Antibody Fv variants against CENP-V/GFA domain-containing protein

The target is CENP-V/GFA domain-containing protein: MVTRIARCRCGQLSATCTGDPVRVSVCHCRGCRRLTGGAFSAQARFPAEAVTLAGAFQTWERVGDSGRRAWFRWCPNCGATVMFVNEGYEDMPAIPIGAFADDDAPTPTLSIFEASKLPWVAVAGEGIEHFA

The starting Fv, numbered sequentially along each chain: VH: QVQLVQSGAEVKKPGSSVKVSCKASGGTYSNFQISWVRQAPGQGLEYLGWIILNSGTTKYNEKFKGRVTITADKSTSTAYMELSSLRSEDTAVYYCAREDKTGTSSSRMAYWGQGTMVTVSS VL: DVVMTQSPLSLPVTLGQPASISCRSSQSLEPFDLPALLYWFQQRPGQSPRRLIYKVSNRDSGVPDRFSGSGSGTDFTLKISRVEAEDVGVYYCMQDTHSPYTFGQGTKLEIK

The two are predicted to dock like this:
């Protein structure tokens, strides 16, 4: 059974994830680009019972266009998010895959909202489904 | 024991406006979504819009854009729905419905008000 | 908008017999393989709607276990294993996966 640990930048907030993720996606929507400050977001979702948080965190709530909220657990010492939960999908918390800074970060199988993808970005890899 | 109590029945003339209130009580959260749904006599349910009480954030069904305004007073846990430029087709029972929310877990339209009959007749 | 189509629209049932109501969506309610946000409501004569099932298969507190929901993708079903007299009313499905929220047209359950 594989165990991966996602950490904030300073290391005090961590998420221990056991087993395989239930889905791994790259999201190109403008909200995700603003959220990360990067060209896209990339996250792995695990069963809720497979994720254990350790360390101090704050929670930030975001309301999307559908009225669905998302709750982000972030480190008050360094600001990095290590987990978020989407309303309606609370049984599969999401972990930003960049927080798995080791070489064992999960590989995406989905690239979504590519209609908003920056033109210089390409999501490469075998078995990745691409959606507009 | 979440309860939603709506304002009383209204009779309106075409071209006027109606404002229906929905007061929520009970439960442990004040930051919840309230949706508005109507039902014309003998017809099905039709969604109008929602509001998040604590932020005032709203979303409207595009069908009613420009005619429906949803507001809230979070200090009294009361949402309001105003429908303007009334037509006879707007005759319906108007319901509010509140989500069930516990921490980060939620699901829509768990608790319903008693309904407010709005009759539009000349 | 996502169209929710219920079948049948009228459902006469003998007391004690099973009943099944279908709800079909014009678009998948599982975008990108995310679970569907599909609800079932009951409206007894003269009453406000009452939620029975949320997120496809989760029964609300106080709803008898003879009610069950199932389905995926575009096809969803509400089943009543043994119809009782208090089950008379109109049943609606609703989806929250896509904006705006949309309801099915309703299924009137009657005792024959």
């Amino acid at each position: 059974m594989v165990t991966r640990i996602a950490r904030c930048r300073c290391g005090q907030l961590s998420a221990t994830c056991t087993g395989d993720p239930v889905r791994v996606s790259v999201c190109h929507c403008r909200g995700c680009r603003r959220l990360t400050g990067g060209a896209f977001s990339a996250q792995a979702r695990f069963p809720a019972e497979a994720v254990t948080l350790a360390g101090a965190f704050q929670t930030w709530e975001r309301v999307g266009d559908s009225g669905r909220r998302a709750w982000f657990r972030w480190c008050p010492n360094c600001g990095a998010t290590v987990m978020f939960v989407n309303e309606g999908y609370e049984d599969m918390p999401a972990i930003p895959i960049g927080a798995f800074a080791d070489d064992d970060a999960p590989t995406p199988t989905l690239s979504i909202f590519e209609a908003s993808k920056l033109p210089w970005v390409a999501v490469a890899g075998e078995g990745i489904e691409h959606f507009a | 024991q979440v309860q939603l109590v709506q304002s009383g029945a209204e009779v309106k003339k075409p071209g006027s406006s109606v404002k229906v209130s929905c007061k929520a009580s009970g439960g442990t959260y004040s930051n919840f979504q309230i949706s508005w749904v109507r039902q014309a006599p003998g017809q099905g349910l039709e969604y109008l819009g929602w509001i998040i009480l604590n932020s005032g954030t709203t979303k409207y069904n595009e069908k009613f854009k420009g005619r429906v305004t949803i507001t809230a007073d979070k200090s009294t846990s009361t949402a309001y729905m105003e429908l303007s430029s009334l037509r006879s087709e707007d005759t319906a029972v108007y319901y509010c419905a509140r989500e069930d929310k516990t921490g980060t877990s939620s699901s829509r339209m768990a608790y319903w008000g008693q309904g407010t009959m709005v009759t539009v007749s000349s | 908008d996502v169209v929710m189509t219920q079948s049948p629209l009228s459902l006469p049932v003998t007391l004690g017999q099973p009943a099944s109501i279908s709800c079909r969506s014009s678009q998948s309610l599982e975008p990108f393989d995310l679970p569907a946000l599909l609800y079932w409501f009951q409206q007894r004569p003269g009453q406000s709607p009452r939620r029975l099932i949320y997120k496809v298969s989760n029964r609300d507190s106080g709803v008898p276990d003879r009610f069950s929901g199932s389905g995926s993708g575009t096809d969803f079903t509400l089943k009543i294993s043994r119809v009782e007299a208090e089950d008379v009313g109109v049943y609606y499905c609703m989806q929250d996966t896509h904006s705006p929220y949309t309801f099915g047209q309703g299924t009137k359950l009657e005792i024959k």

All structures and binding outcomes here come from computational prediction, not from measurement.

Candidate 1, light-chain K55N, is predicted to bind worse than the starting design. In CDR-L2, the lysine rests against target G88 and forms a salt bridge with target E90. Asparagine is shorter and uncharged, so losing that pairing is a plausible cause, but the variant cannot be placed reliably enough to check. The start remains the running best.

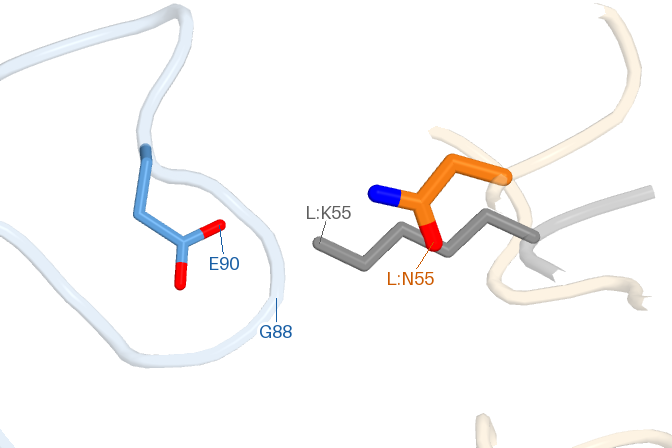
Light-chain K55N beside target G88 and E90, with the old side chain in gray, the new one in orange and target residues in blue. The close-ups each come from a single predicted structure, whose polar contacts are dashed; the text follows the consensus of the predictions, so the two can differ.

Candidate 2, heavy-chain I52D, leaves computed binding about the same and is not kept. The CDR-H2 isoleucine only grazes target V63 and R69. Aspartate makes a salt bridge with R69, and heavy-chain K101 gains one with target E61. However, the new carboxylate also sits near E61, and that repulsion may cancel the gains.

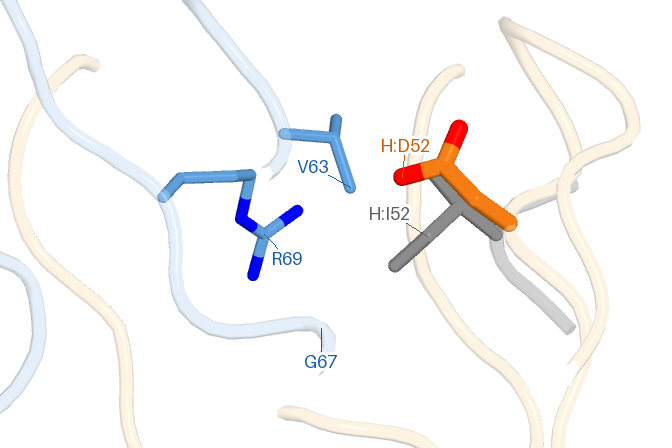
Heavy-chain I52D with target V63, G67 and R69.

Candidate 3, heavy-chain R108N, is predicted to be severely damaging and is dropped. This CDR-H3 arginine hydrogen-bonds to the backbone of target G67 and pairs with target E87, despite lying near the positive target R69. The asparagine variant yields no trustworthy arrangement of the complex. Possibly it gives up those bonds with nothing in this design to compensate.

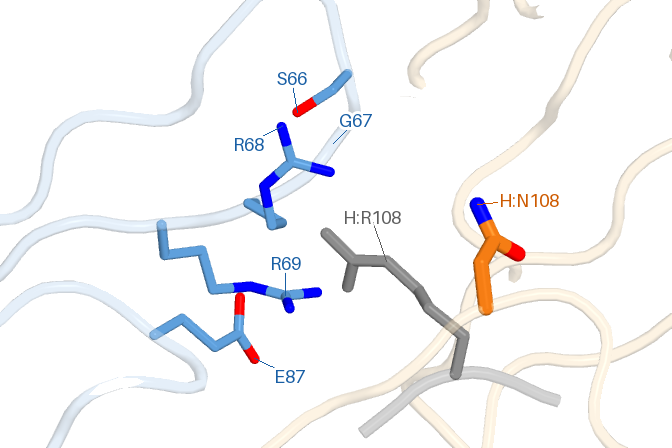
Heavy-chain R108N among target G67, R68, R69 and E87.

Candidate 4, light-chain D33R + Y101R, is predicted to boost binding and becomes the running best. In CDR-L1, D33 hardly reaches target R23, whereas the long, positive R33 forms a salt bridge with target E129. In CDR-L3, Y101 brushes target S66, and its replacement has no lasting contact. Elsewhere, light-chain D96 loses its salt bridge with target R68. The E129 pairing is the likeliest source of the gain, though this comparison cannot separate the two replacements.

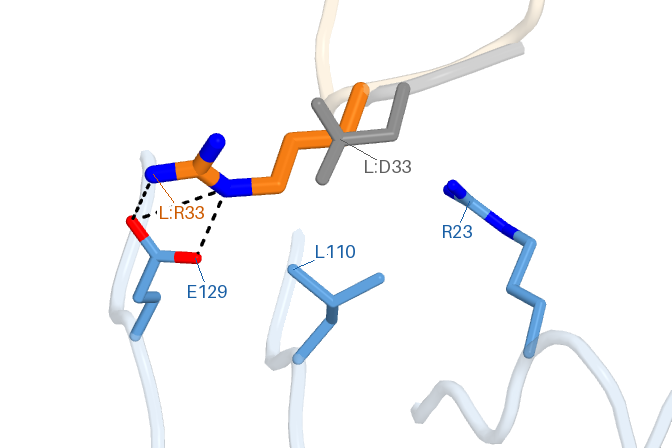
Light-chain D33R with target R23, L110 and E129.

Candidate 5, heavy-chain Y29T, is predicted to be tolerated, with no real change. Neither side chain at this CDR-H1 position holds on to the target. Heavy-chain K101 picks up packing against target W71 while heavy-chain N31 loses its backbone hydrogen bond to target R69, perhaps an even trade. The tyrosine stays.

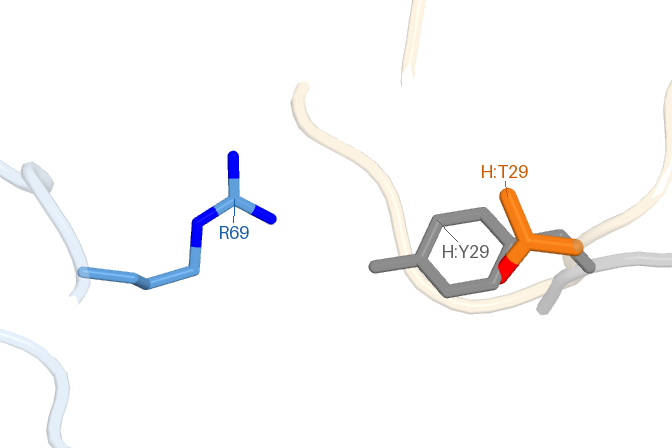
Heavy-chain Y29T, shown with target R69.

With candidate 6, heavy-chain K101Y, computed binding holds level. The CDR-H3 lysine sits near the like charge of target R69. Tyrosine removes that repulsion, lies against target R69 and W71, and hydrogen-bonds to target E61, although heavy-chain S106 loses a hydrogen bond to target E90. The contacts look richer and do not readily explain the flat result. The replacement is not carried forward.

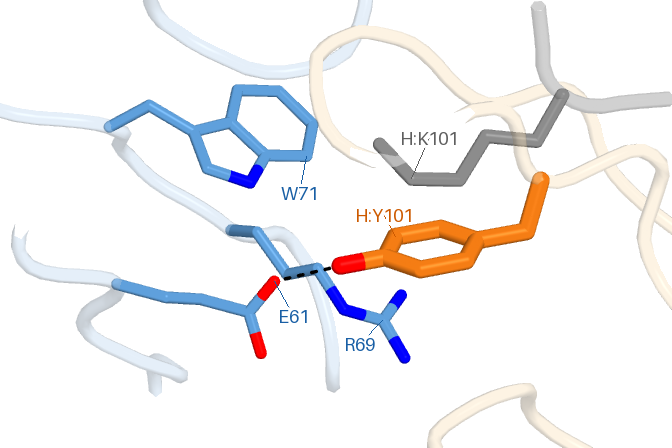
Heavy-chain K101Y with target E61, R69 and W71.

Candidate 7 is heavy-chain Q33R, and the modelled interface improves. The CDR-H1 glutamine makes only glancing contact with target G67. Arginine hydrogen-bonds to the G67 backbone and forms a salt bridge with target E87, which apparently outweighs having target R69 close by. Its reach and its positive, hydrogen-donating tip suit both partners.

The surroundings adjust too. Heavy-chain K59 gains a hydrogen bond to the backbone of target D65, heavy-chain S106 loses its bond to E87, and light-chain K55 switches its salt bridge from target E90 to D91. Q33R joins the running best.

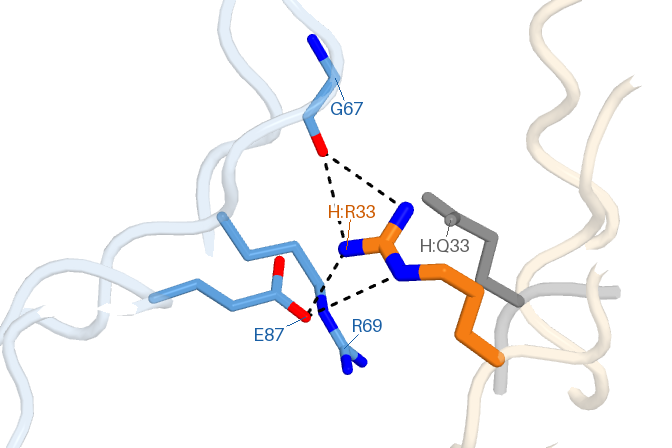
Heavy-chain Q33R with target G67, R69 and E87.

Candidate 8, heavy-chain T104G + S107T, makes no appreciable difference to predicted binding. Position 104 skims target E90 as either threonine or glycine, while position 107 goes from faint contact with target E87 and E90 to nothing persistent. These CDR-H3 side chains seem to contribute little here, and neither replacement is kept.

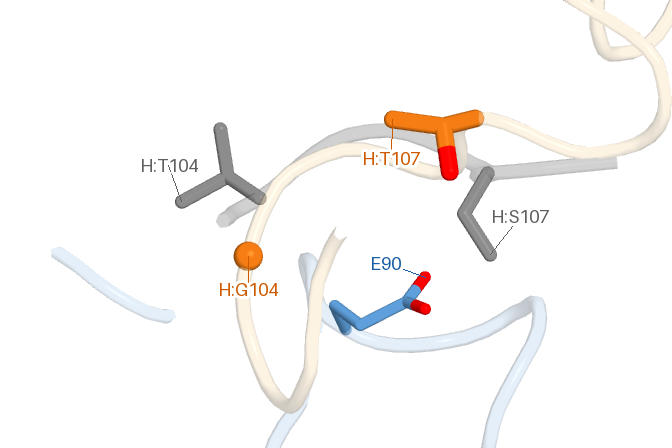
Heavy-chain T104G + S107T near target E90, with the old binder superimposed on the new pose.

Candidate 9, heavy-chain E99D, is predicted to be tolerated but brings no gain. Shortening this CDR-H3 acid by one methylene removes its salt bridge with target R69 and leaves it near the negative target E87. That suggests the bridge is worth little on balance. The running best keeps its glutamate.

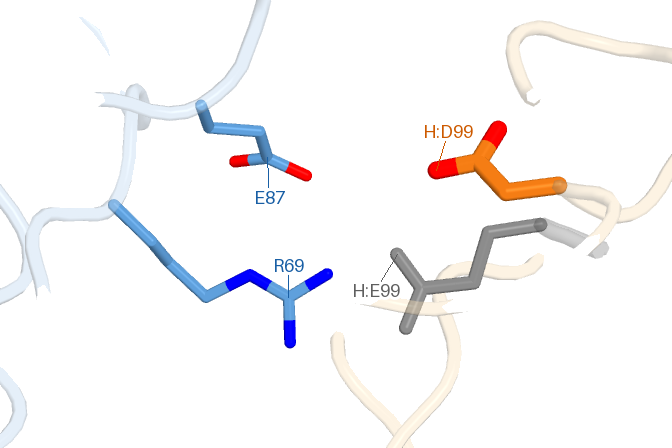
Heavy-chain E99D with target R69 and E87.

Candidate 10, heavy-chain R108L, is predicted to be advantageous and becomes the running best. At this stage the arginine still pairs with target E87, but it no longer bonds to target G67 and sits near the positive target R68. Leucine has no stable target contact of its own. With it in place, light-chain D96 recovers its salt bridge with R68, and heavy-chain T102 settles against target W71.

A reasonable reading is that heavy-chain R33 now serves G67 and E87, making a second arginine an electrostatic burden. Candidate 3 removed R108 without that cover. Both the background and the replacement differ, however, so leucine may also simply suit the loop better than asparagine.

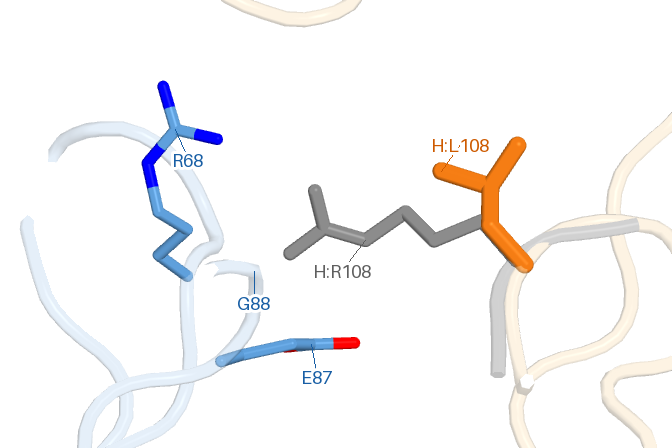
Heavy-chain R108L with target R68, E87 and G88.

In candidate 11, light-chain R33G, computed binding goes down. Glycine has no side chain to reproduce the arginine's packing and salt bridge with target E129, and light-chain K55 also loses its bonds to target G88 and D91. This supports a real contribution from the arginine introduced in candidate 4, though added loop flexibility could share the blame. The arginine stays.

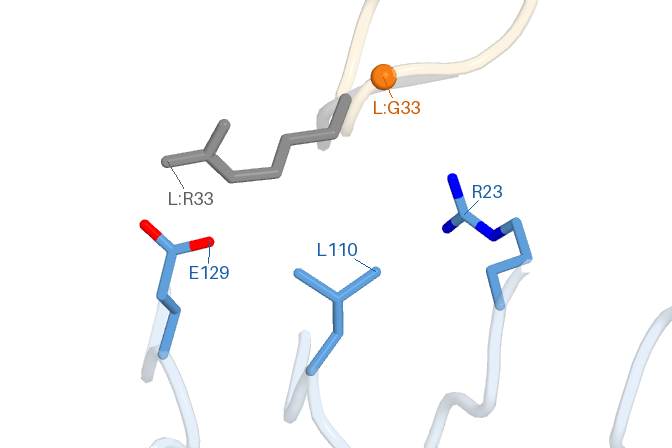
Light-chain R33G with target R23, L110 and E129.

Candidate 12 is heavy-chain G103P, and the modelled interface deteriorates sharply. The glycine lies at the fringe of target W71 and E90. Proline does press against W71, but heavy-chain T102 loses its own contact there, and heavy-chain N31 and E99 both lose their bonds to target R69. Proline's ring restricts the backbone, so it probably forces CDR-H3 into a less suitable shape. It is discarded.

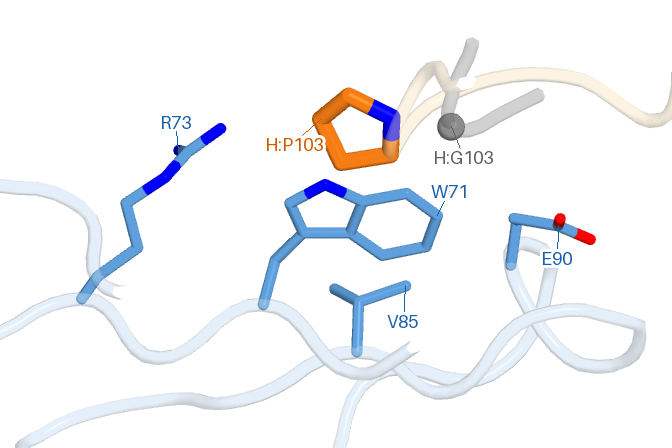
Heavy-chain G103P with target W71, R73, V85 and E90.

Candidate 13, heavy-chain N31W + light-chain K55T, is predicted to diminish binding greatly and is set aside. Tryptophan keeps the backbone hydrogen bond to target R69 but loses the one asparagine makes to target E61. Threonine scarcely meets target G88, giving up the lysine's hydrogen bond to that backbone and its salt bridge with target D91. Candidate 1 suggests that the lysine matters, but the damage cannot be assigned to either replacement alone.

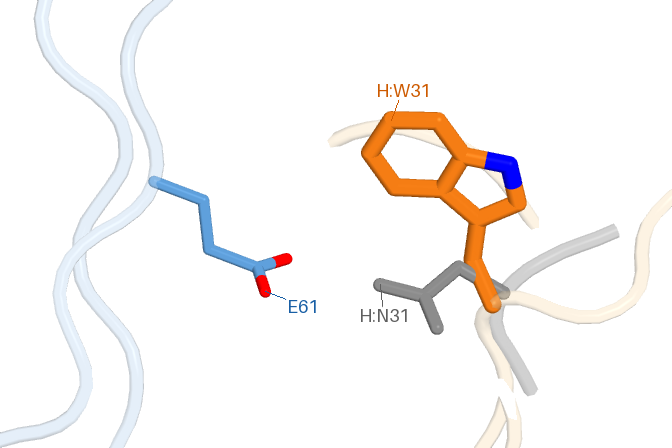
Heavy-chain N31W beside target E61.

Candidate 14, heavy-chain R33D, is predicted to bind far worse and is not adopted. Aspartate turns the repulsion from target R69 into a salt bridge, but it loses the hydrogen bond to target G67 and puts a negative charge beside target E87. Complementing E87 appears to matter more at this position than complementing R69.

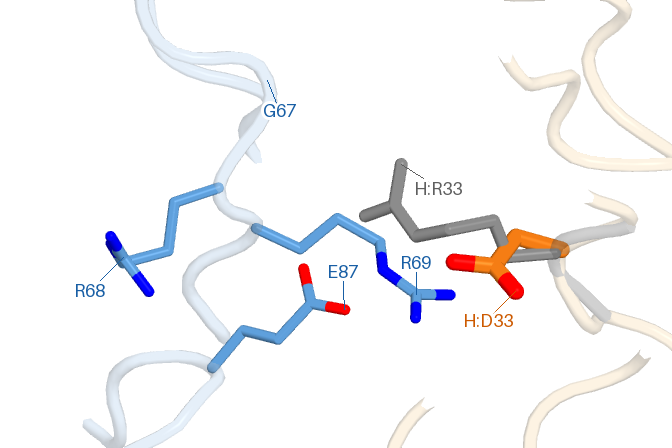
Heavy-chain R33D with target G67, R68, R69 and E87.

With candidate 15, heavy-chain R33Y, computed binding goes down steeply, and the running best stands. Tyrosine preserves the hydrogen bond to the target G67 backbone, hydrogen-bonds to target R69 and E87, and leans on R69. It cannot form the salt bridge with E87, however. Taken with the glutamine and aspartate results, this implies that positive charge is what counts here, although the fit of a rigid ring may also play a part.

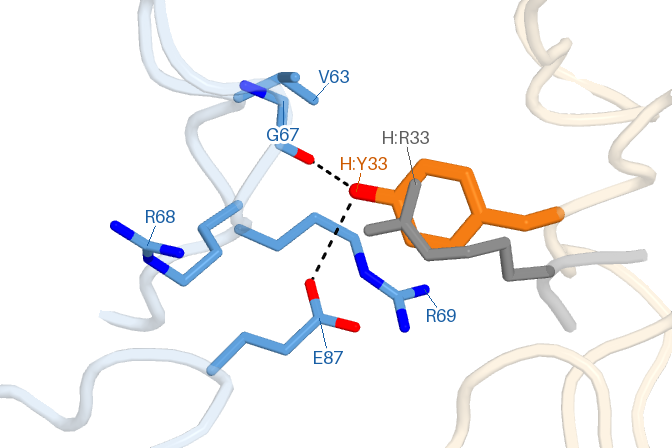
Heavy-chain R33Y with target V63, G67, R69 and E87.

The best design overall is candidate 10, carrying heavy-chain Q33R + R108L and light-chain D33R + Y101R. It is predicted to bind far better than the start, and its interface is modelled with confidence.

Its sequence is: VH: QVQLVQSGAEVKKPGSSVKVSCKASGGTYSNFRISWVRQAPGQGLEYLGWIILNSGTTKYNEKFKGRVTITADKSTSTAYMELSSLRSEDTAVYYCAREDKTGTSSSLMAYWGQGTMVTVSS VL: DVVMTQSPLSLPVTLGQPASISCRSSQSLEPFRLPALLYWFQQRPGQSPRRLIYKVSNRDSGVPDRFSGSGSGTDFTLKISRVEAEDVGVYYCMQDTHSPRTFGQGTKLEIK

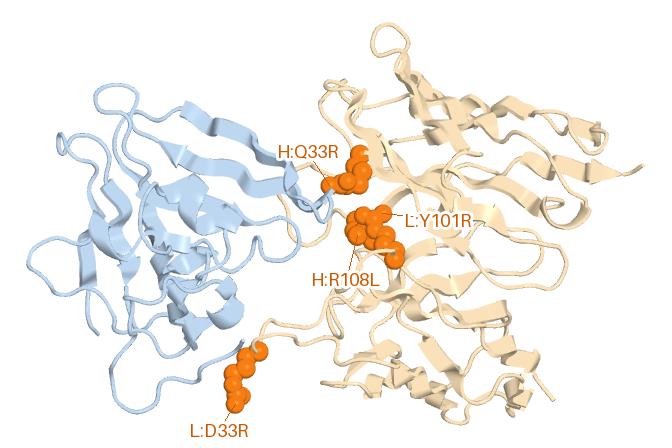
The whole final complex, with the target in pale blue, the binder in pale orange and side chains that differ from the start as orange spheres.

For this target, the predictions favor long, positive side chains aimed at particular acids: heavy-chain R33 at target E87 and the G67 backbone, light-chain R33 at target E129, and light-chain K55 at target D91 and the G88 backbone. Once heavy-chain R33 is present, they prefer leucine to arginine at heavy-chain 108, apparently leaving target R68 free to pair with light-chain D96.

The modelled interface also rests on aromatic and aliphatic side chains that these candidates never vary. Light-chain F32 covers target I112, F113 and F131, light-chain L34, P35 and L37 gather around target Y89, and heavy-chain W50 lies over target G67. Polar support comes from heavy-chain N31 at target E61 and R69, and from heavy-chain K59 at target D65.

The predictions argue against an acid or a neutral substitute at heavy-chain 33, short uncharged residues at light-chain 33 and 55, proline at heavy-chain 103, and asparagine at heavy-chain 108 when no other arginine serves target E87. They give no net reward for the extra contacts made by aspartate at heavy-chain 52 or tyrosine at heavy-chain 101, so well-placed charge appears to matter more than simply touching more of the target.